Reshaping a nanobody against a HEPN domain protein

The starting design was a nanobody that lay across a helical surface of its target, a HEPN domain-containing protein from the DPANN group, using all three CDR loops and part of its framework. All structures and binding effects described here came from prediction, not from laboratory measurement.

Target sequence: MLKDEIKIDLKRAQEALKSAERNLQQEDLLTAANRLFVACENIAYVLLKSKFGSSSISRIKVLTRLGEINKEAKNLYTESYDLRVQADYGRQAKVTSLTKENMKNSLEKVKKLIEKTSLAISKDEEQKDDETEYSE

Starting nanobody: QVQLQESGGGLVQPGGSLRLSCAASGSNFNDLVLGWYRQDPGKGRELVALIASTGVTEYAGSVKGRFTISRDNAKNTVYLEMSSLKPEDTAVYYCNAQPLEDILYGPRFWGQGTQVTVSS

Computed backbone of the complex, before any changes:
Amino acid sequence: MLKDEIKIDLKRAQEALKSAERNLQQEDLLTAANRLFVACENIAYVLLKSKFGSSSISRIKVLTRLGEINKEAKNLYTESYDLRVQADYGRQAKVTSLTKENMKNSLEKVKKLIEKTSLAISKDEEQKDDETEYSE
Amino acid sequence: QVQLQESGGGLVQPGGSLRLSCAASGSNFNDLVLGWYRQDPGKGRELVALIASTGVTEYAGSVKGRFTISRDNAKNTVYLEMSSLKPEDTAVYYCNAQPLEDILYGPRFWGQGTQVTVSS
């Protein structure tokens, strides 16, 4: 159950990242920024569920809890939110300006975070070595 | 469908070095997580190292600092550089590939294995 929830969130992060990549290639910064933030939200859920279990963590508390376990993920969550609110509401940048270059850089960092998280989960599942439990 | 072929195994003295190679064919190499596993007779396969498309890696604790996994996407090849080899590193080493998006339940593709023996 928890393993299945983590897998679902991980797939959603990967799909959102692919969508952000496609929209950035088409120079749609608005949509790319939105999809990038969705990727960051879902990878945050993966990290929080992996560390604390799937007990109901409020989305409002995501940033606080994320900072306790993964500083890079907290920073990317904050950065991607900043890009999204620039895209959606025209707010001034607090951290990173909404540009094609900055979107490309942020997207690459999020891609690396997703890959690192995926490998760590895979490594942990191998070390538990209970394939019957994993298959269920 | 992915097909994997390992090479570079052999006999080496303790403290020595080896480089394993694994050539992949049949699928989009850049979408795969690549890895090395090893197996002692009568035991299950043990993770050694993983590498994803951006070069992000994970290592088993027992090899961290001594082994390095790398990939060459142009040659569709993954490598394991092994140094400071110990007798307990003796095993059959298997190349492994799997899609990142299906890391927990997706298909795993294995090579035939290459023997590494560390002995005086």

Residues are numbered sequentially along each chain, not by an antibody scheme. The nanobody's Val33 and Leu50 rested on target Leu119, while Ser53 and Thr54 in CDR2 hydrogen-bonded to target Glu115. The binder's Glu58, Glu101 and Arg108 formed salt bridges with target Lys123, Lys18 and Glu126, respectively. Each variant was built on and compared with the best design so far, called the reference.

Changing binder Leu100 to Phe was strongly disfavored by the calculation. The leucine, in CDR3, had lain against target Glu115 and Ser118, whereas the variant had no reliable placement. The larger ring may have been hard to accommodate in the starting loop.

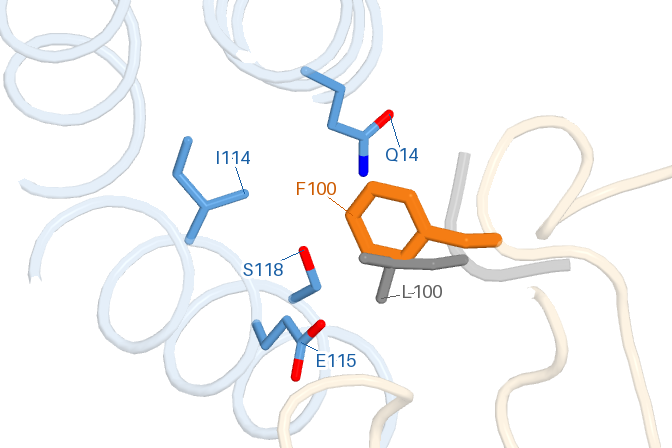
Leu100 to Phe overlaid on the reference pose, with the old side chain in gray, the new one in orange, and target Gln14, Ile114, Glu115 and Ser118 in blue. Dashes in these pictures mark polar contacts in a single prediction; the text goes by what most predictions agree on, which may be fewer bonds.

The next variant combined Tyr59 to Phe, Asp102 to Glu, Leu104 to Phe and Tyr105 to Asn, and the modelled interaction got much weaker. In CDR3, Leu104 and Tyr105 had both touched target Lys7, and in CDR2 the backbone of Tyr59 had bonded to target Lys123. No dependable pose emerged to show which change mattered.

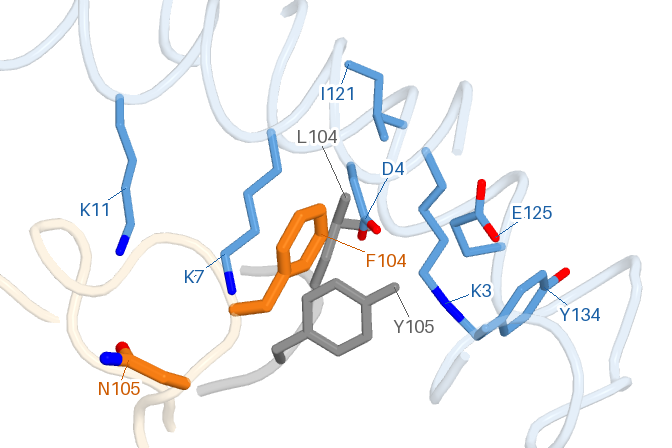
Leu104 to Phe and Tyr105 to Asn overlaid on the reference pose, near target Lys7, Lys11 and Ile121.

Glu101 to Arg, in CDR3, was favored by the calculation and became the reference. It traded a salt bridge with target Lys18 for a positive charge close to that same lysine. This would ordinarily be repulsive, so the contacts did not explain the gain.

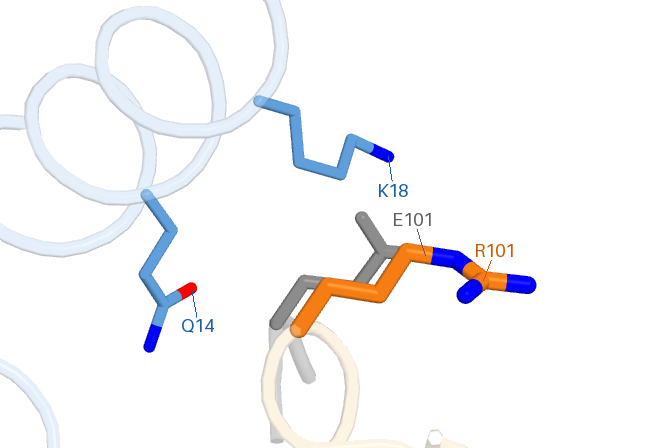
Glu101 to Arg beside target Gln14 and Lys18.

With Leu34 to Met, Gln98 to Arg, Pro99 to Leu and Leu100 to Phe, the modelled interaction got stronger, and all four were carried forward. Gln98 had made no lasting contact, but the longer, positive arginine hydrogen-bonded to target Ser122 and paired with target Glu126. Phe100 kept the contacts that leucine made in the reference, with target Gln14 and Ser118, and spread onto Ile114 and Glu115. Binder Asp102 also gained a salt bridge to target Lys11, while positions 34 and 99 still made no consistent contact.

No single substitution could be credited. Phe100 had fared badly in the starting design, so its changed neighbors may have helped the loop accommodate it.

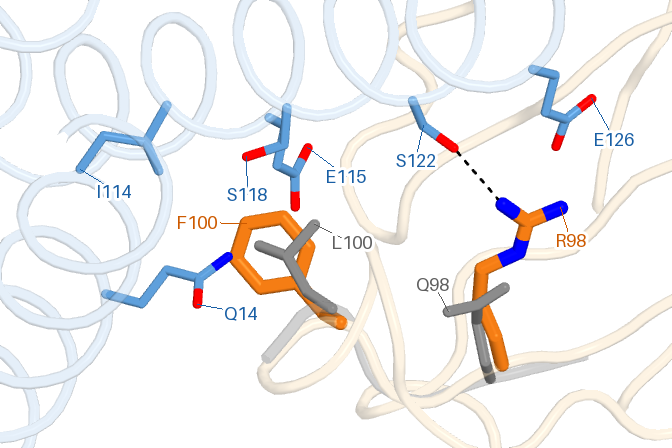
Leu100 to Phe and Gln98 to Arg with target Gln14, Ile114, Ser122 and Glu126.

Val56 to Gly, Tyr59 to Met, Phe100 to Leu and Leu104 to Val together made the modelled interaction far weaker. Val56 had nestled against target Lys112, Glu115 and Lys116, and Leu104 against target Lys7, Ile121 and Ser122. Every replacement was smaller, so lost packing was a plausible reason that the complex became uncertain.

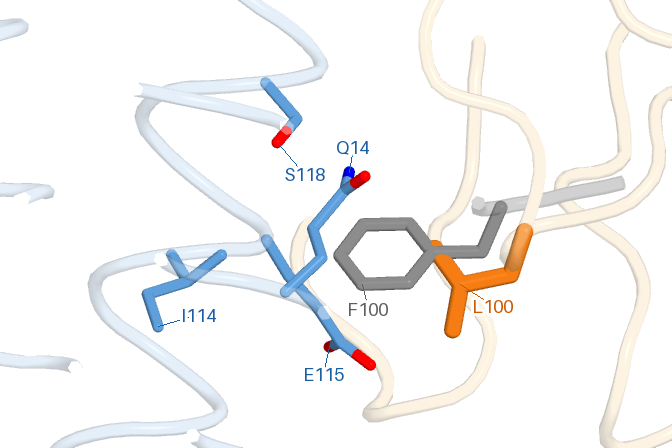
Phe100 to Leu superimposed on the reference pose, by target Gln14, Ile114, Glu115 and Ser118.

Arg98 to Glu was heavily disfavored by the calculation. The arginine had engaged target Ser122 and Glu126, and the variant found no convincing pose. Reversing the charge probably turned attraction to Glu126 into repulsion.

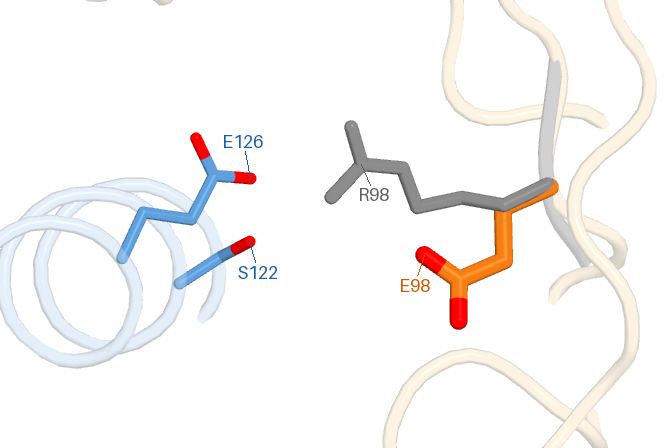
Arg98 to Glu overlaid on the reference pose, with target Ser122 and Glu126.

When binder Ala52 was changed to His, the modelled interaction weakened sharply. The alanine's methyl group had sat against target Glu115 and Leu119. The variant could not be placed with confidence, perhaps because this part of CDR2 had no room for a ring.

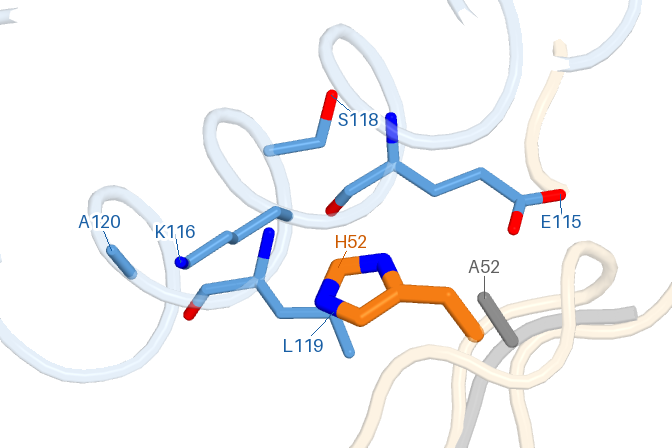
Ala52 to His superimposed on the reference pose, near target Glu115, Lys116 and Leu119.

A variant carrying Val33 to Tyr, Ala52 to Ser, Val56 to Glu and Thr57 to Ile was strongly disfavored by the calculation. Val33 in CDR1 and Ala52 had covered target Leu119, which Thr57 only grazed. A tyrosine might have crowded that patch, and Glu56 might have repelled target Glu115, but the pose was too uncertain to tell.

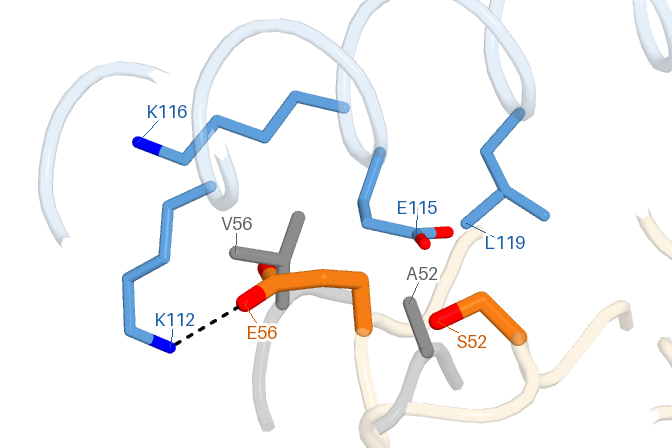
Val56 to Glu and Ala52 to Ser with target Lys112, Glu115, Lys116 and Leu119.

Thr54 to Trp left the modelled interaction much weaker. This CDR2 threonine had leaned on target Lys111 and Lys112 and held target Glu115 through both backbone and side-chain hydrogen bonds. Tryptophan removed the hydroxyl and added bulk, either of which could have cost the nanobody its well-defined pose.

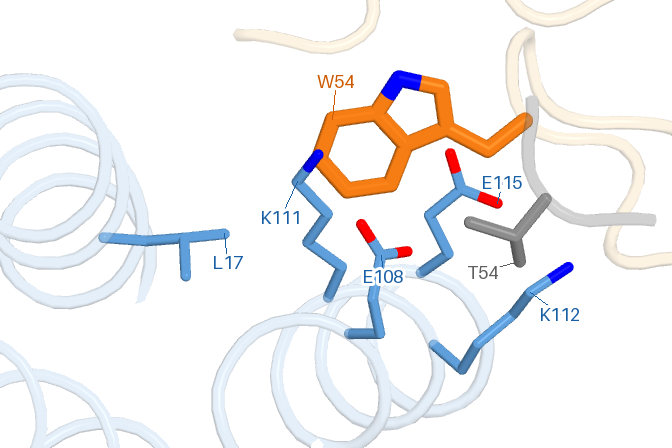
Thr54 to Trp among target Lys111, Lys112 and Glu115.

Tyr105 to Phe was disfavored by the calculation, though less severely. Either ring lay against target Lys7, and binder Glu58 picked up a contact with target Ala120. The tyrosine hydroxyl apparently helped, but the contacts did not reveal how.

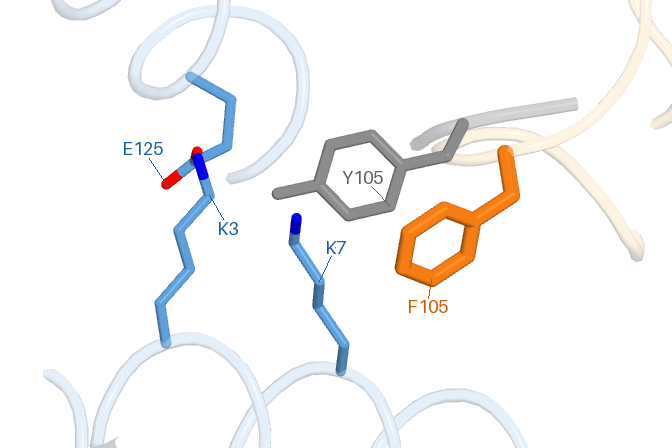
Tyr105 to Phe near target Lys3, Lys7 and Glu125.

Combining Val33 to Met, Ile51 to Val, Val56 to Ile and Glu58 to Lys weakened the modelled interaction greatly and left no trustworthy pose. Glu58 had touched target Leu119 and formed a salt bridge with target Lys123. Setting lysine against lysine was a likely problem, although the other substitutions could have contributed.

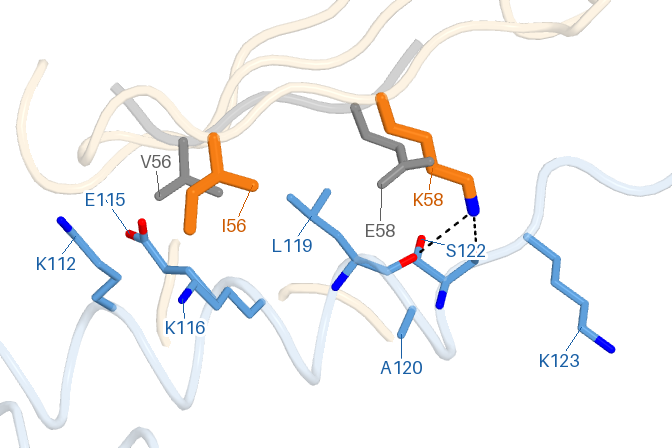
Val56 to Ile and Glu58 to Lys along target Lys112, Lys116, Leu119 and Lys123.

For Ala52 to Phe, the modelled interaction was far weaker. The close fit against target Glu115 and Leu119 gave way to an uncertain placement. As with histidine, the likely cause was too large a side chain in a tight space.

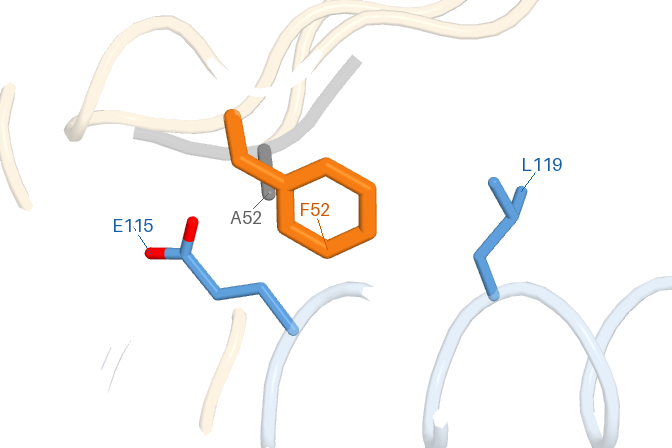
Ala52 to Phe facing target Glu115 and Leu119.

Leu50 to Ile, in CDR2, made the modelled interaction weaker. Both isomers touched target Leu119, and binder Glu58 gained a contact with target Ala120, so no lost contact accounted for the result. Branching nearer the backbone may have made a poorer fit.

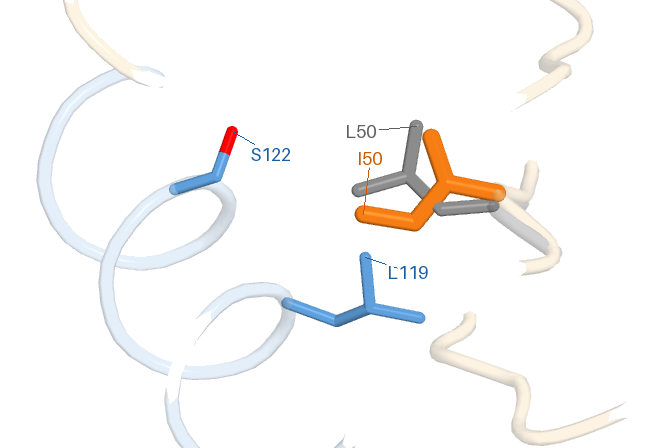
Leu50 to Ile beside target Leu119 and Ser122.

The set of Leu50 to Phe, Phe100 to Tyr, Arg101 to Asp and Asp102 to Thr was disfavored by the calculation by a wide margin. It enlarged the side chain on target Leu119, added a hydroxyl to the ring by target Ile114, and removed the charged partner of target Lys11. Without a reliable pose or single substitutions, these effects could not be separated.

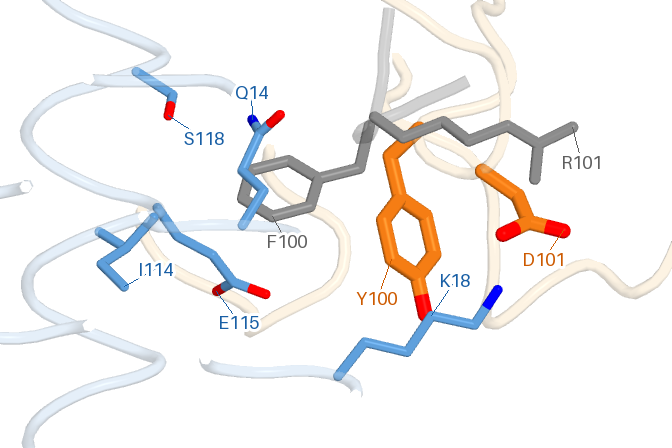
Phe100 to Tyr and Arg101 to Asp overlaid on the reference pose, near target Gln14, Lys18 and Ile114.

After Val33 to Ile, Val56 to Leu, Phe100 to Gly and Arg101 to Lys, the modelled interaction got much weaker. Glycine removed the ring that had spanned target Gln14 and Ile114 and may have loosened CDR3. The larger replacements for the valines could also have contributed to the poorly defined complex.

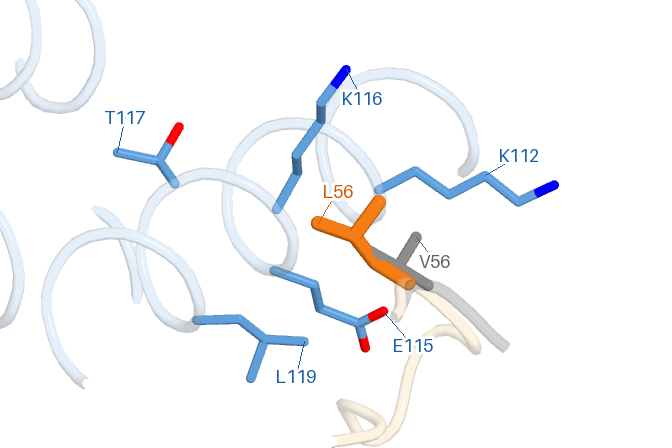
Val56 to Leu superimposed on the reference pose, by target Lys112, Glu115 and Lys116.

Leu50 to Phe, Tyr59 to Asn, Arg101 to Glu and Leu104 to Asp were, as a group, strongly disfavored by the calculation. No clear pose showed whether Glu101 regained its bridge to target Lys18. A charge beside hydrophobic target Ile121, where Leu104 had sat, or crowding at target Leu119 may have been responsible.

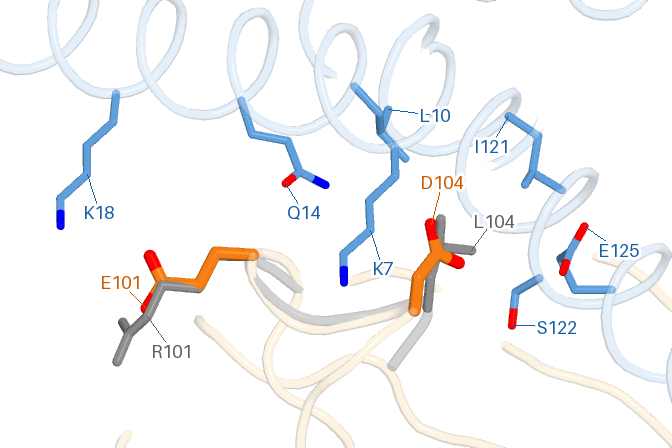
Leu104 to Asp and Arg101 to Glu overlaid on the reference pose, near target Lys7, Lys18 and Ile121.

The best design overall carried Leu34 to Met, Gln98 to Arg, Pro99 to Leu, Leu100 to Phe and Glu101 to Arg. The calculation favored it strongly over the start, and its interface was predicted with confidence.

Final nanobody: QVQLQESGGGLVQPGGSLRLSCAASGSNFNDLVMGWYRQDPGKGRELVALIASTGVTEYAGSVKGRFTISRDNAKNTVYLEMSSLKPEDTAVYYCNARLFRDILYGPRFWGQGTQVTVSS

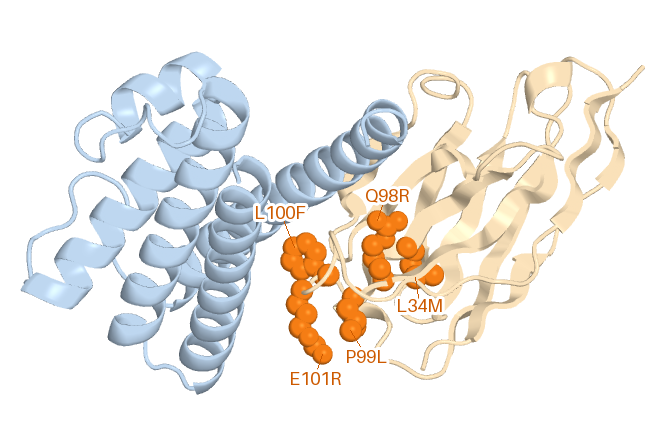
The final complex, with the target in pale blue, the binder in pale orange and the side chains that differ from the start as orange spheres.

Against this target, the predictions favored a compact center: binder Val33, Leu50 and a small Ala52 over target Leu119, with Ser53 and Thr54 hydrogen-bonding to target Glu115 and Val56 alongside. Around it they favored complementary charges, with binder Glu58 facing target Lys123, Asp102 facing Lys11, and Arg98 and Arg108 facing Glu126. The preferred CDR3 kept hydrophobic Ile103 and Leu104 and the hydroxyl of Tyr105. It took Arg101 for reasons that remained unclear, and Phe100 only alongside other substitutions. The changes to avoid, by these predictions, were rings at binder positions 52 and 54, a negative charge at 98, and even the conservative swaps to Ile at 50 and Phe at 105.